# Nanobody design review: a Tessaracoccus response regulatory domain-containing protein

Target sequence: MSPTVLVVEDDADVRSLIAFALGLDESWRVLTADSVAAALTVLESDGDVDIVLTDGQLGDGTSETVRAAAAPRPVVLLSAWADGPSANRVPETGYAVRIAKPFDPMTLSAALSSALAARSQHPDGE

Starting nanobody, numbered sequentially along the chain: QVQLQESGGGLVQPGGSLTLSCAASGYTFSDSNMGWFRQAPGKENEGVAAIFAGYGLETYADSVKGRFTISRDNAKDTVYLRMNSLKPEDTAIYYCASGSLDDKGTELKMYWGQGTQVTVSS

Computed backbone of the complex, before any changes:
């Protein structure tokens, strides 16, 4: 039974690209949301979401609200700035994995599978 | 009803070439993302290449970059995978895939073909 990923991304083309890259090889059932509000609605109404992949900045807020609502599910962050702090960057703590932008869509499925597998082996945080 | 039909597989020697085709029907082809994945015996599925409907972006797995080319012909509702410099590790069943978000943009709908065998061996 394929795990379910929720993809949270406000850019329609990027959201479609990410969703297809994750669904390509039958590894994932893919749900999407275009905003924090939409993501919260999906998380509230679909108890089968196993992992979340979210952009850090969304039109109506940030990934921090999505992460709080998703707990204890792992959350993977798409980050524009992998190497350093900036005033617009979300905090690093609480995310299972960070993926720097620009990213290679073909690497996403493996990254999410690894994040999900690591949670199953270590359900208590480190 | 959406249907995807692959063709072009076969047996080829290392260093050889093949072109796979995937004919699509039952939906609006030009609006769909299209791609290929493969499954080798005893291995997990691996995404190989994708071509996205928006800007026609093409992406490839690292294992095939520079050797494989994905393309689409919207007039023929067909996606292609041209495979050059084939290696024994490319031996797998190759599957065509099509996907788009539903009307509300909330769930990915995916369709897959039945697969075509590619065997690279001396």
């Amino acid at each position: 039974m394929s795990p379910t990923v929720l993809v949270v991304e406000d850019d329609a083309d990027v959201r479609s690209l990410i969703a297809f890259a994750l669904g390509l090889d039958e590894s994932w059932r893919v749900l999407t949301a275009d905003s924090v509000a939409a993501a919260l609605t999906v998380l509230e109404s679909d108890g089968d979401v196993d992992i979340v992949l979210t952009d850090g900045q969304l039109g109506d807020g940030t990934s921090e609200t999505v992460r709080a609502a998703a707990a204890p599910r792992p959350v993977v962050l798409l980050s524009a700035w992998a190497d350093g702090p900036s005033a617009n960057r979300v905090p690093e703590t609480g995310y299972a994995v960070r993926i720097a932008k620009p990213f290679d869509p073909m690497t996403l499925s493996a990254a999410l599978s690894s994040a999900l597998a690591a949670r199953s082996q270590h359900p208590d945080g480190e | 009803q959406v249907q995807l039909q692959e063709s072009g597989g076969g047996l080829v020697q290392p260093g050889g070439s093949l072109t796979l085709s995937c004919a699509a029907s039952g939906y609006t082809f030009s609006d769909s993302n299209m791609g290929w994945f493969r499954q080798a015996p005893g291995k997990e599925n691996e995404g190989v290449a994708a071509i996205f409907a928006g800007y026609g972006l093409e992406t490839y797995a690292d294992s095939v970059k520079g050797r494989f080319t994905i393309s689409r012909d919207n007039a023929k509702d067909t996606v292609y995978l041209r495979m050059n410099s084939l290696k024994p590790e490319d031996t797998a069943i190759y599957y065509c895939a099509s996907g788009s978000l539903d009307d509300k943009g909330t769930e990915l709908k995916m369709y897959w073909g039945q697969g075509t065998q590619v065997t690279v061996s001396s």

All structures and effects on binding described here came from computation, not from experiment.

## 1. p.Tyr55Phe/p.Gly105Val

In the starting binder, CDR2 residue Tyr55 lay against target Asp13, and the backbone of CDR3 residue Gly105 hydrogen-bonded to target Thr32. The double mutant was a better predicted binder and became the parent.

Phe55 kept the contact with target Asp13, while Val105 only grazed target Thr32. Binder Leu101 gained contact with that threonine, and binder Leu108 lost contact with target Phe20. Neither mutation could be credited alone.

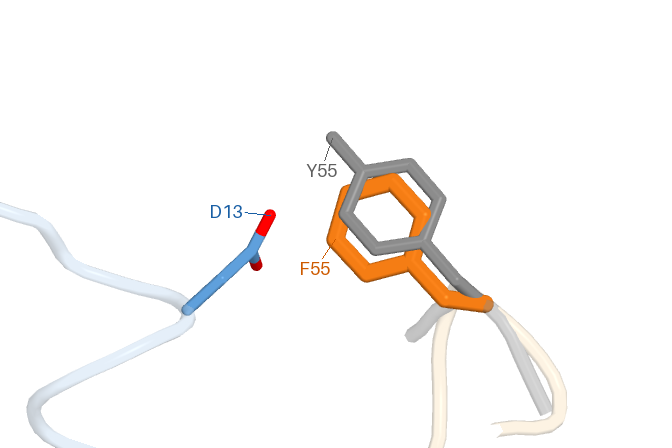
The p.Tyr55Phe mutation, with the old side chain in gray, the new one in orange and target Asp13 in blue. Only one of the repeated predictions is pictured each time, with dashes for its possible hydrogen bonds; a bond that most other predictions lack is treated as absent in the text.

## 2. p.Gly35Arg

Gly35, in the binder's CDR1, made only marginal contact with target Phe20 and Leu24. Arginine here was predicted to diminish binding greatly.

No reliable bound arrangement emerged. A long, charged side chain probably had neither room nor a polar partner beside these hydrophobic residues.

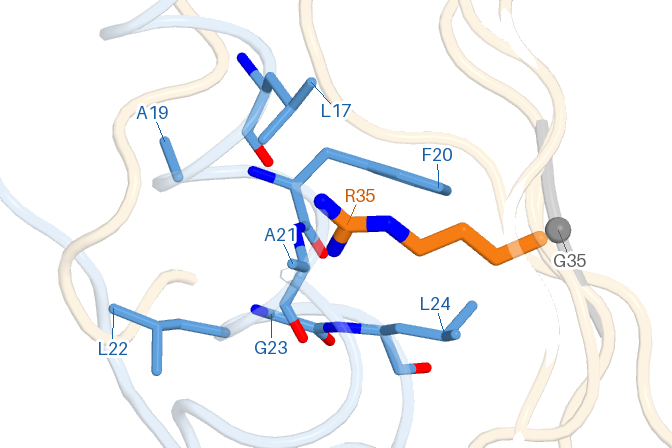
The p.Gly35Arg variant laid onto the parent's pose, near target Leu17, Phe20 and Leu24.

## 3. p.Asn33Trp/p.Leu101Phe

Binder Asn33 hydrogen-bonded to target Ser16 and touched Phe20, while binder Leu101 met target Arg15, Ser16 and Thr32. Predicted binding was essentially unchanged, so the parent stayed.

Trp33 kept a hydrogen bond to target Ser16 and added Leu17, and Phe101 exchanged target Arg15 for Ala19. However, binder Phe52 lost target Leu17 and Phe20, and binder Thr59 lost target Pro105. The gains and losses may have cancelled.

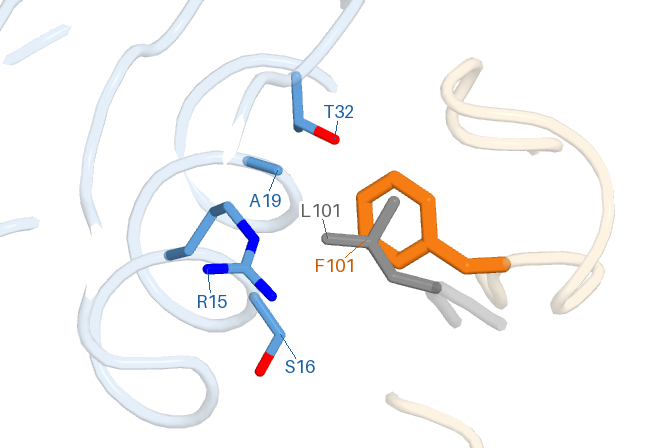
The p.Leu101Phe mutation beside target Arg15, Ser16, Ala19 and Thr32.

## 4. p.Thr106Ser/p.Leu108Val

Binder Thr106 and Leu108 paired backbone to backbone with a target strand, at Thr32 and Val30 respectively. The leucine also nestled against target Ala19 and Val30. This design was a far poorer predicted binder.

The complex could not be modelled with confidence. The shorter valine may have underfilled the space between helix and strand, although serine could also have loosened the pairing, since it favors strands less than threonine does.

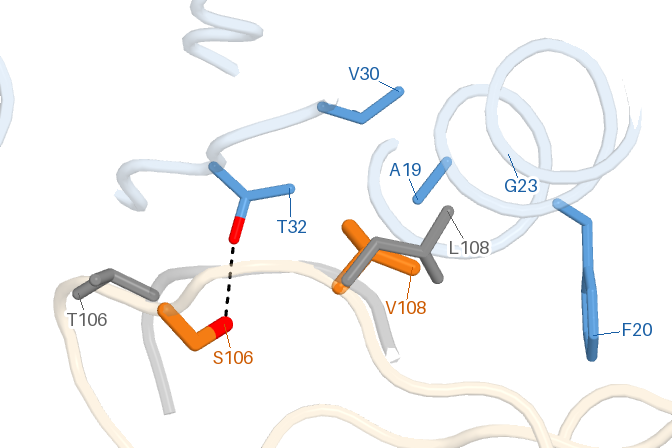
The p.Thr106Ser/p.Leu108Val mutations with target Ala19, Phe20, Val30 and Thr32.

## 5. p.Asn33Leu/p.Glu107Ile

Binder Asn33 hydrogen-bonded to target Ser16, and binder Glu107 formed a salt bridge with target Arg29 while resting against Leu31. The predicted effect was strongly negative.

The binder's placement was uncertain. Neither new side chain can form hydrogen bonds or salt bridges, so lost polar contacts were a plausible cause, at either site or both.

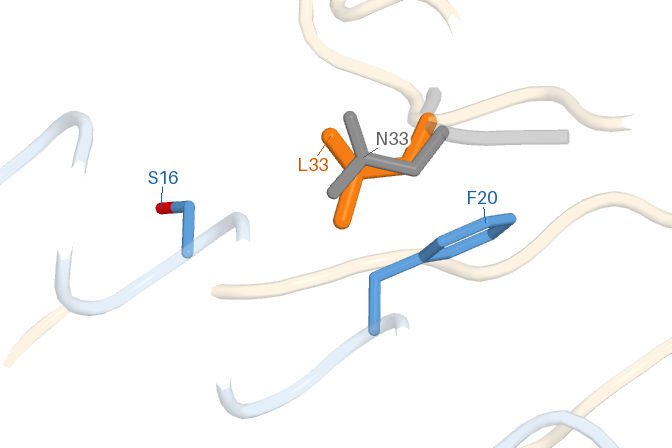
The p.Asn33Leu mutation next to target Ser16 and Phe20.

## 6. p.Gly35Asn/p.Leu108Tyr

Binder Gly35 sat just within reach of target Phe20 and Leu24, and binder Leu108 rested on target Ala19 and Val30. Enlarging both was predicted to diminish binding sharply.

No dependable model of the complex resulted. Crowding was a reasonable inference at either position, but their effects could not be separated.

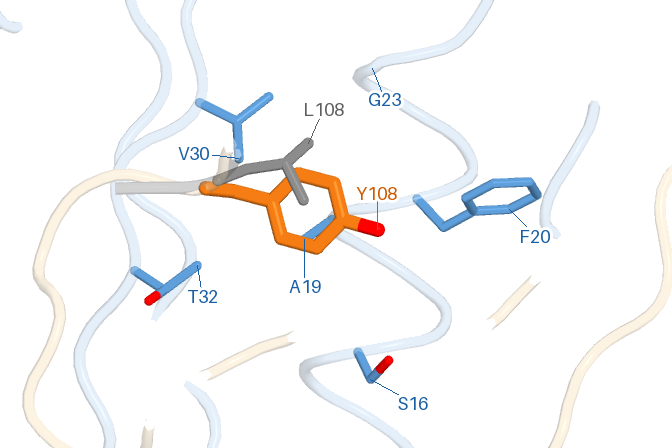
The p.Leu108Tyr mutation among target Ala19, Phe20, Gly23 and Val30.

## 7. p.Phe52Tyr

Phe52, in the binder's CDR2, lay across Leu17 and Phe20 of the target helix. Adding a hydroxyl was predicted to boost binding, and this design became the parent.

Tyr52 touched the same residues, while binder Met110 lost contact with target Leu24. With no new hydrogen bond evident, the contacts did not explain the gain.

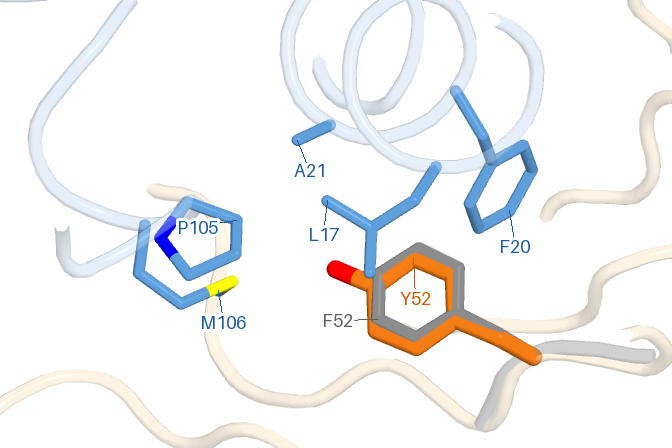
The p.Phe52Tyr mutation with target Leu17, Phe20, Pro105 and Met106.

## 8. p.Gly54Ala

Binder Gly54 only brushed target Asp13. The predicted effect of alanine was neutral, and it was not carried forward.

Ala54 made fuller contact with the aspartate, but a methyl group beside a charged residue probably offered little.

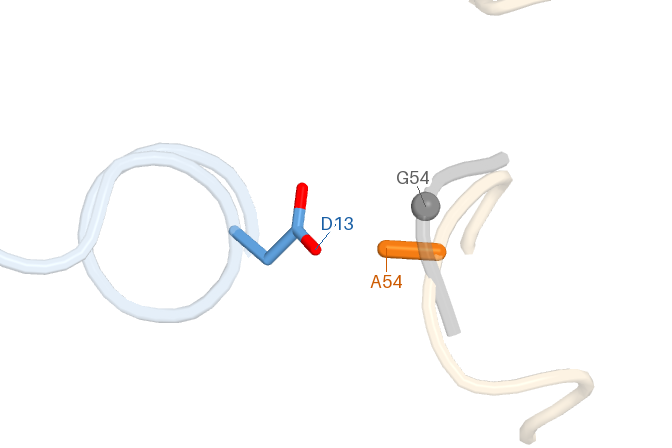
The p.Gly54Ala mutation beside target Asp13.

## 9. p.Leu108Glu

Binder Leu108 contacted target Ala19 and Val30 and shared a backbone hydrogen bond with the latter. Glutamate made the design a much poorer predicted binder.

Glu108 retained those contacts, which suggested that the cost lay in placing a charge at a nonpolar site. In the binder's framework, Phe37 also lost target Glu26, and Asn45 lost its hydrogen bond to target Asp25. Added packing between binder Glu107 and target Arg29 apparently did not compensate.

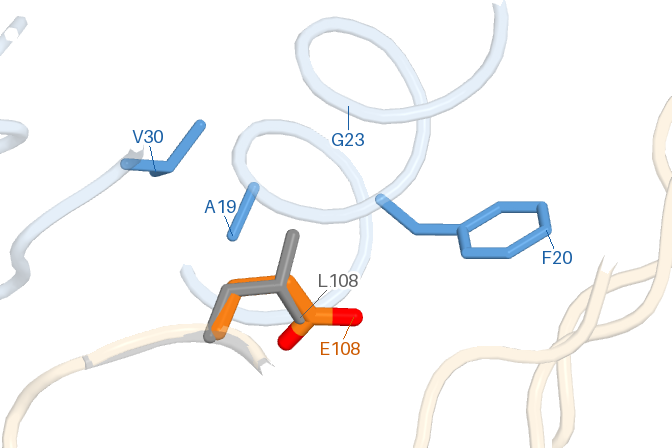
The p.Leu108Glu mutation with target Ala19, Phe20, Gly23 and Val30.

## 10. p.Gly35Lys/p.Leu57His

Binder Gly35 lightly touched target Phe20 and Leu24, as binder Leu57 did target Leu17. Together, the mutations had a large negative predicted effect.

The binding arrangement was left unresolved. Lysine probably met the same difficulty as arginine at position 35, though the histidine may have contributed.

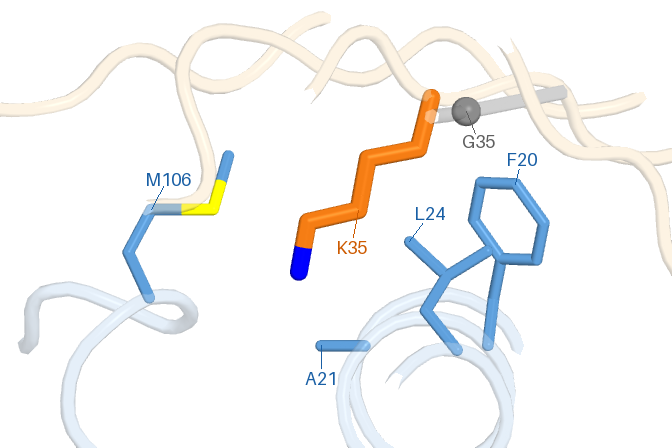
The p.Gly35Lys mutation near target Phe20, Ala21, Leu24 and Met106.

## 11. p.Leu57Ile/p.Ser98Thr

Binder Leu57 and Ser98 skimmed target Leu17 and Phe20, respectively. Predicted binding held roughly level, and the parent was retained.

Both replacements remained just as peripheral, so these conservative changes seemed to add no useful contact.

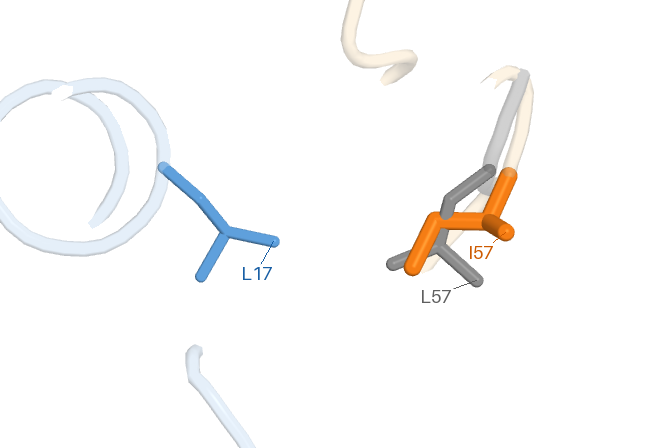
The p.Leu57Ile mutation beside target Leu17.

## 12. p.Leu101Ile/p.Val105Thr

In the parent, Leu101 lay against target Arg15 and Thr32, while Val105 scarcely reached that threonine. The predicted effect was positive, making this design the new parent.

Ile101 touched target Ser16 and Ala19 as well as Arg15 and Thr32, whereas Thr105 had no consistent target contact. Binder Thr106 gained a hydrogen bond to the backbone of target Thr32, and binder Leu108 regained target Phe20. Beta-branched isoleucine may have seated CDR3 better between helix and strand, but an indirect contribution from Thr105 remained possible.

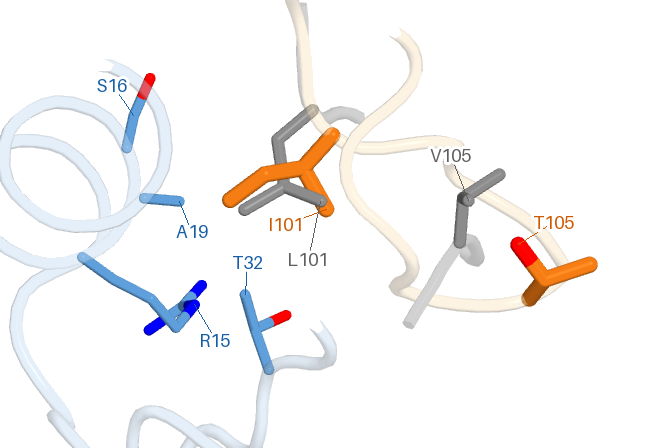
The p.Leu101Ile/p.Val105Thr mutations with target Arg15, Ser16, Ala19 and Thr32.

## 13. p.Ile101Val/p.Leu108Met

Binder Ile101 spanned target Arg15, Ser16, Ala19 and Thr32, and binder Leu108 covered target Ala19, Phe20 and Val30. The pair of mutations yielded a poorer predicted binder.

Met108 kept the leucine's contacts and added target Ser16, but Val101 no longer engaged the target steadily. Shortening residue 101 was the likelier cause, although it was not tried alone.

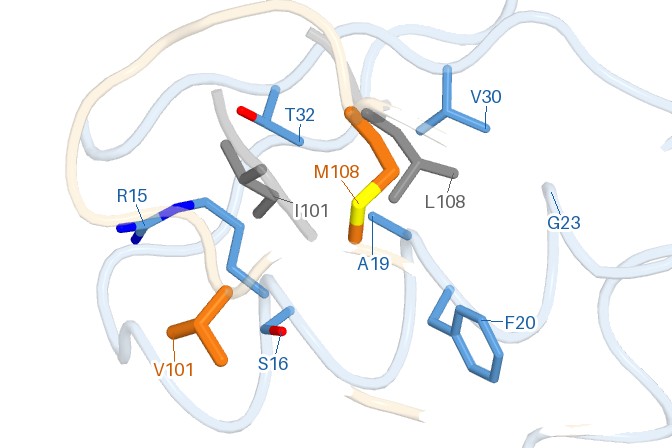
The p.Ile101Val/p.Leu108Met mutations with target Ser16, Ala19, Phe20, Val30 and Thr32.

## 14. p.Tyr52Leu

Binder Tyr52 rested on target Leu17 and Phe20. Leucine left predicted binding about the same, and the parent kept its tyrosine.

Leu52 reached only target Leu17, and binder Phe55 lost target Asp13, Val14 and Leu17. The contacts did not explain why these losses cost so little.

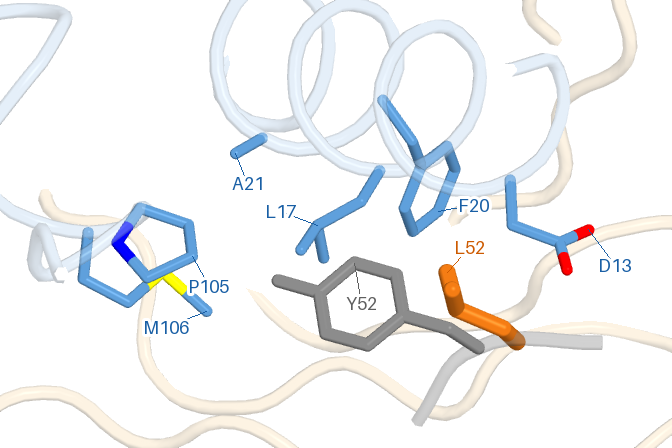
The p.Tyr52Leu mutation near target Asp13, Leu17 and Phe20.

## 15. p.Tyr52Arg/p.Phe55Met

Binder Tyr52 covered target Leu17 and Phe20, and binder Phe55 covered target Asp13, Val14 and Leu17. Replacing both rings was predicted to diminish binding.

Arg52 formed a salt bridge with target Asp13, Met55 found no stable partner, and binder Thr59 lost target Pro105. The new charge pair apparently could not make up for the lost hydrophobic packing.

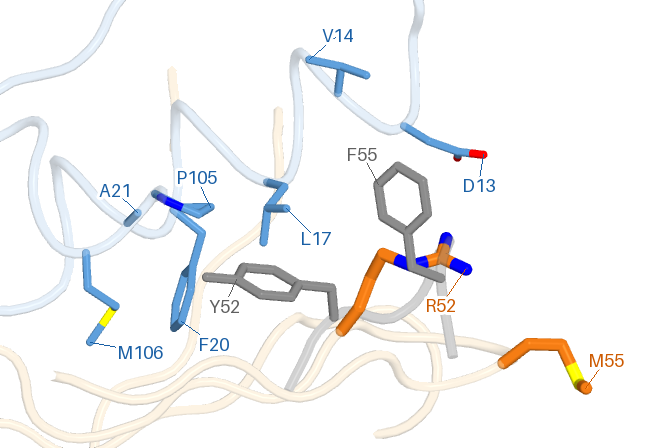
The p.Tyr52Arg/p.Phe55Met mutations with target Asp13, Val14, Leu17 and Phe20.

## 16. p.Phe55Leu/p.Gly99Lys

Binder Phe55 lay against target Asp13, Val14 and Leu17, while binder Gly99 made glancing contact with target Phe20. The result was a far poorer predicted binder.

No trustworthy complex was obtained. Since Phe55 had lost its contacts at little cost in design 14, a bulky, charged lysine near target Phe20 was the stronger suspect, though this was not isolated.

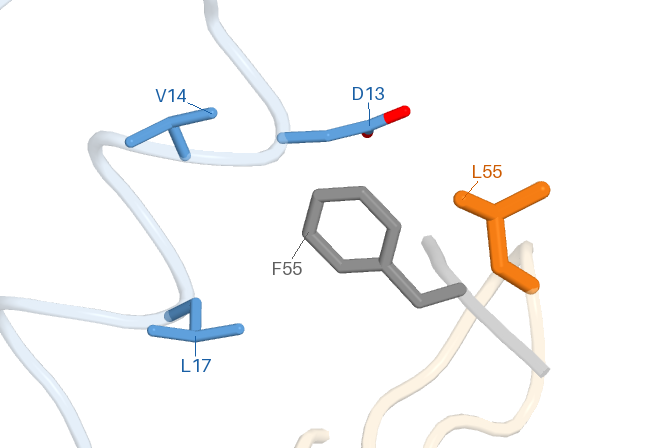
The p.Phe55Leu mutation, with the variant laid onto the parent's pose, beside target Asp13, Val14 and Leu17.

## 17. p.Thr106Asp/p.Met110Arg

Binder Thr106 hydrogen-bonded to target Thr32 through both backbone and side chain, and binder Met110 touched target Phe20 and Gly23. The predicted effect was negative, leaving the parent in place.

Asp106 kept only the bonds made by its backbone. Arg110 hydrogen-bonded to the backbones of target Gly23 and Trp28 but left Phe20. Among other shifts, binder Gly47 gained a hydrogen bond to target Asp25, and binder Phe37 lost target Glu26. The new polar contacts probably did not repay the loss of the threonine's hydrogen bond and the methionine's packing.

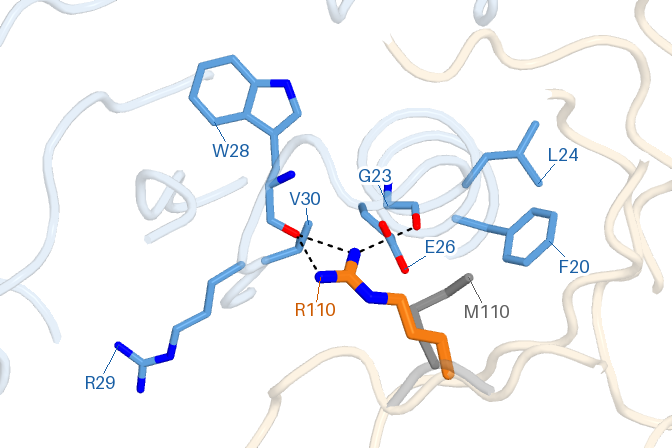
The p.Met110Arg mutation with target Phe20, Gly23, Leu24 and Trp28.

## The final design and what the target wants

Design 12 was the best overall, a far better predicted binder than the start, with a confidently modelled interface. It carried p.Phe52Tyr/p.Tyr55Phe/p.Leu101Ile/p.Gly105Thr.

Final sequence: QVQLQESGGGLVQPGGSLTLSCAASGYTFSDSNMGWFRQAPGKENEGVAAIYAGFGLETYADSVKGRFTISRDNAKDTVYLRMNSLKPEDTAIYYCASGSIDDKTTELKMYWGQGTQVTVSS

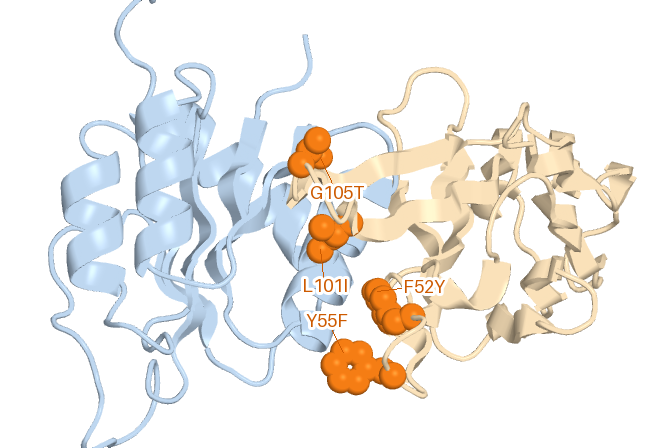
The final complex, with the target in pale blue, the binder in pale orange and side chains that differ from the start as orange spheres.

The predictions favored a binder that covered the target's helix around Leu17 and Phe20 and paired with its strand at Val30 and Thr32. In CDR3, that meant medium-sized hydrophobic side chains at Ile101, Leu108 and Met110, with a hydrogen-bonding Thr106. In CDR2, they favored Phe55 and either tyrosine or leucine at 52.

Binder Asn33 and Glu107 supplied polar partners for target Ser16 and Arg29. Framework residues Phe37, Asn45 and Trp112 held target Leu24 to Glu26, and binder Lys65 paired with target Asp104, though these framework positions were never varied. Conservative changes at binder positions 54, 57 and 98 made little predicted difference.

The clearest things to avoid were arginine in place of binder Gly35 and glutamate in place of binder Leu108, and every other design that altered either residue was also a poorer predicted binder. On the weaker evidence of paired mutations, the predictions also favored keeping binder Gly99 small, leaving Ile101 unshortened and not trading hydrophobic contact with target Phe20 for charged side chains.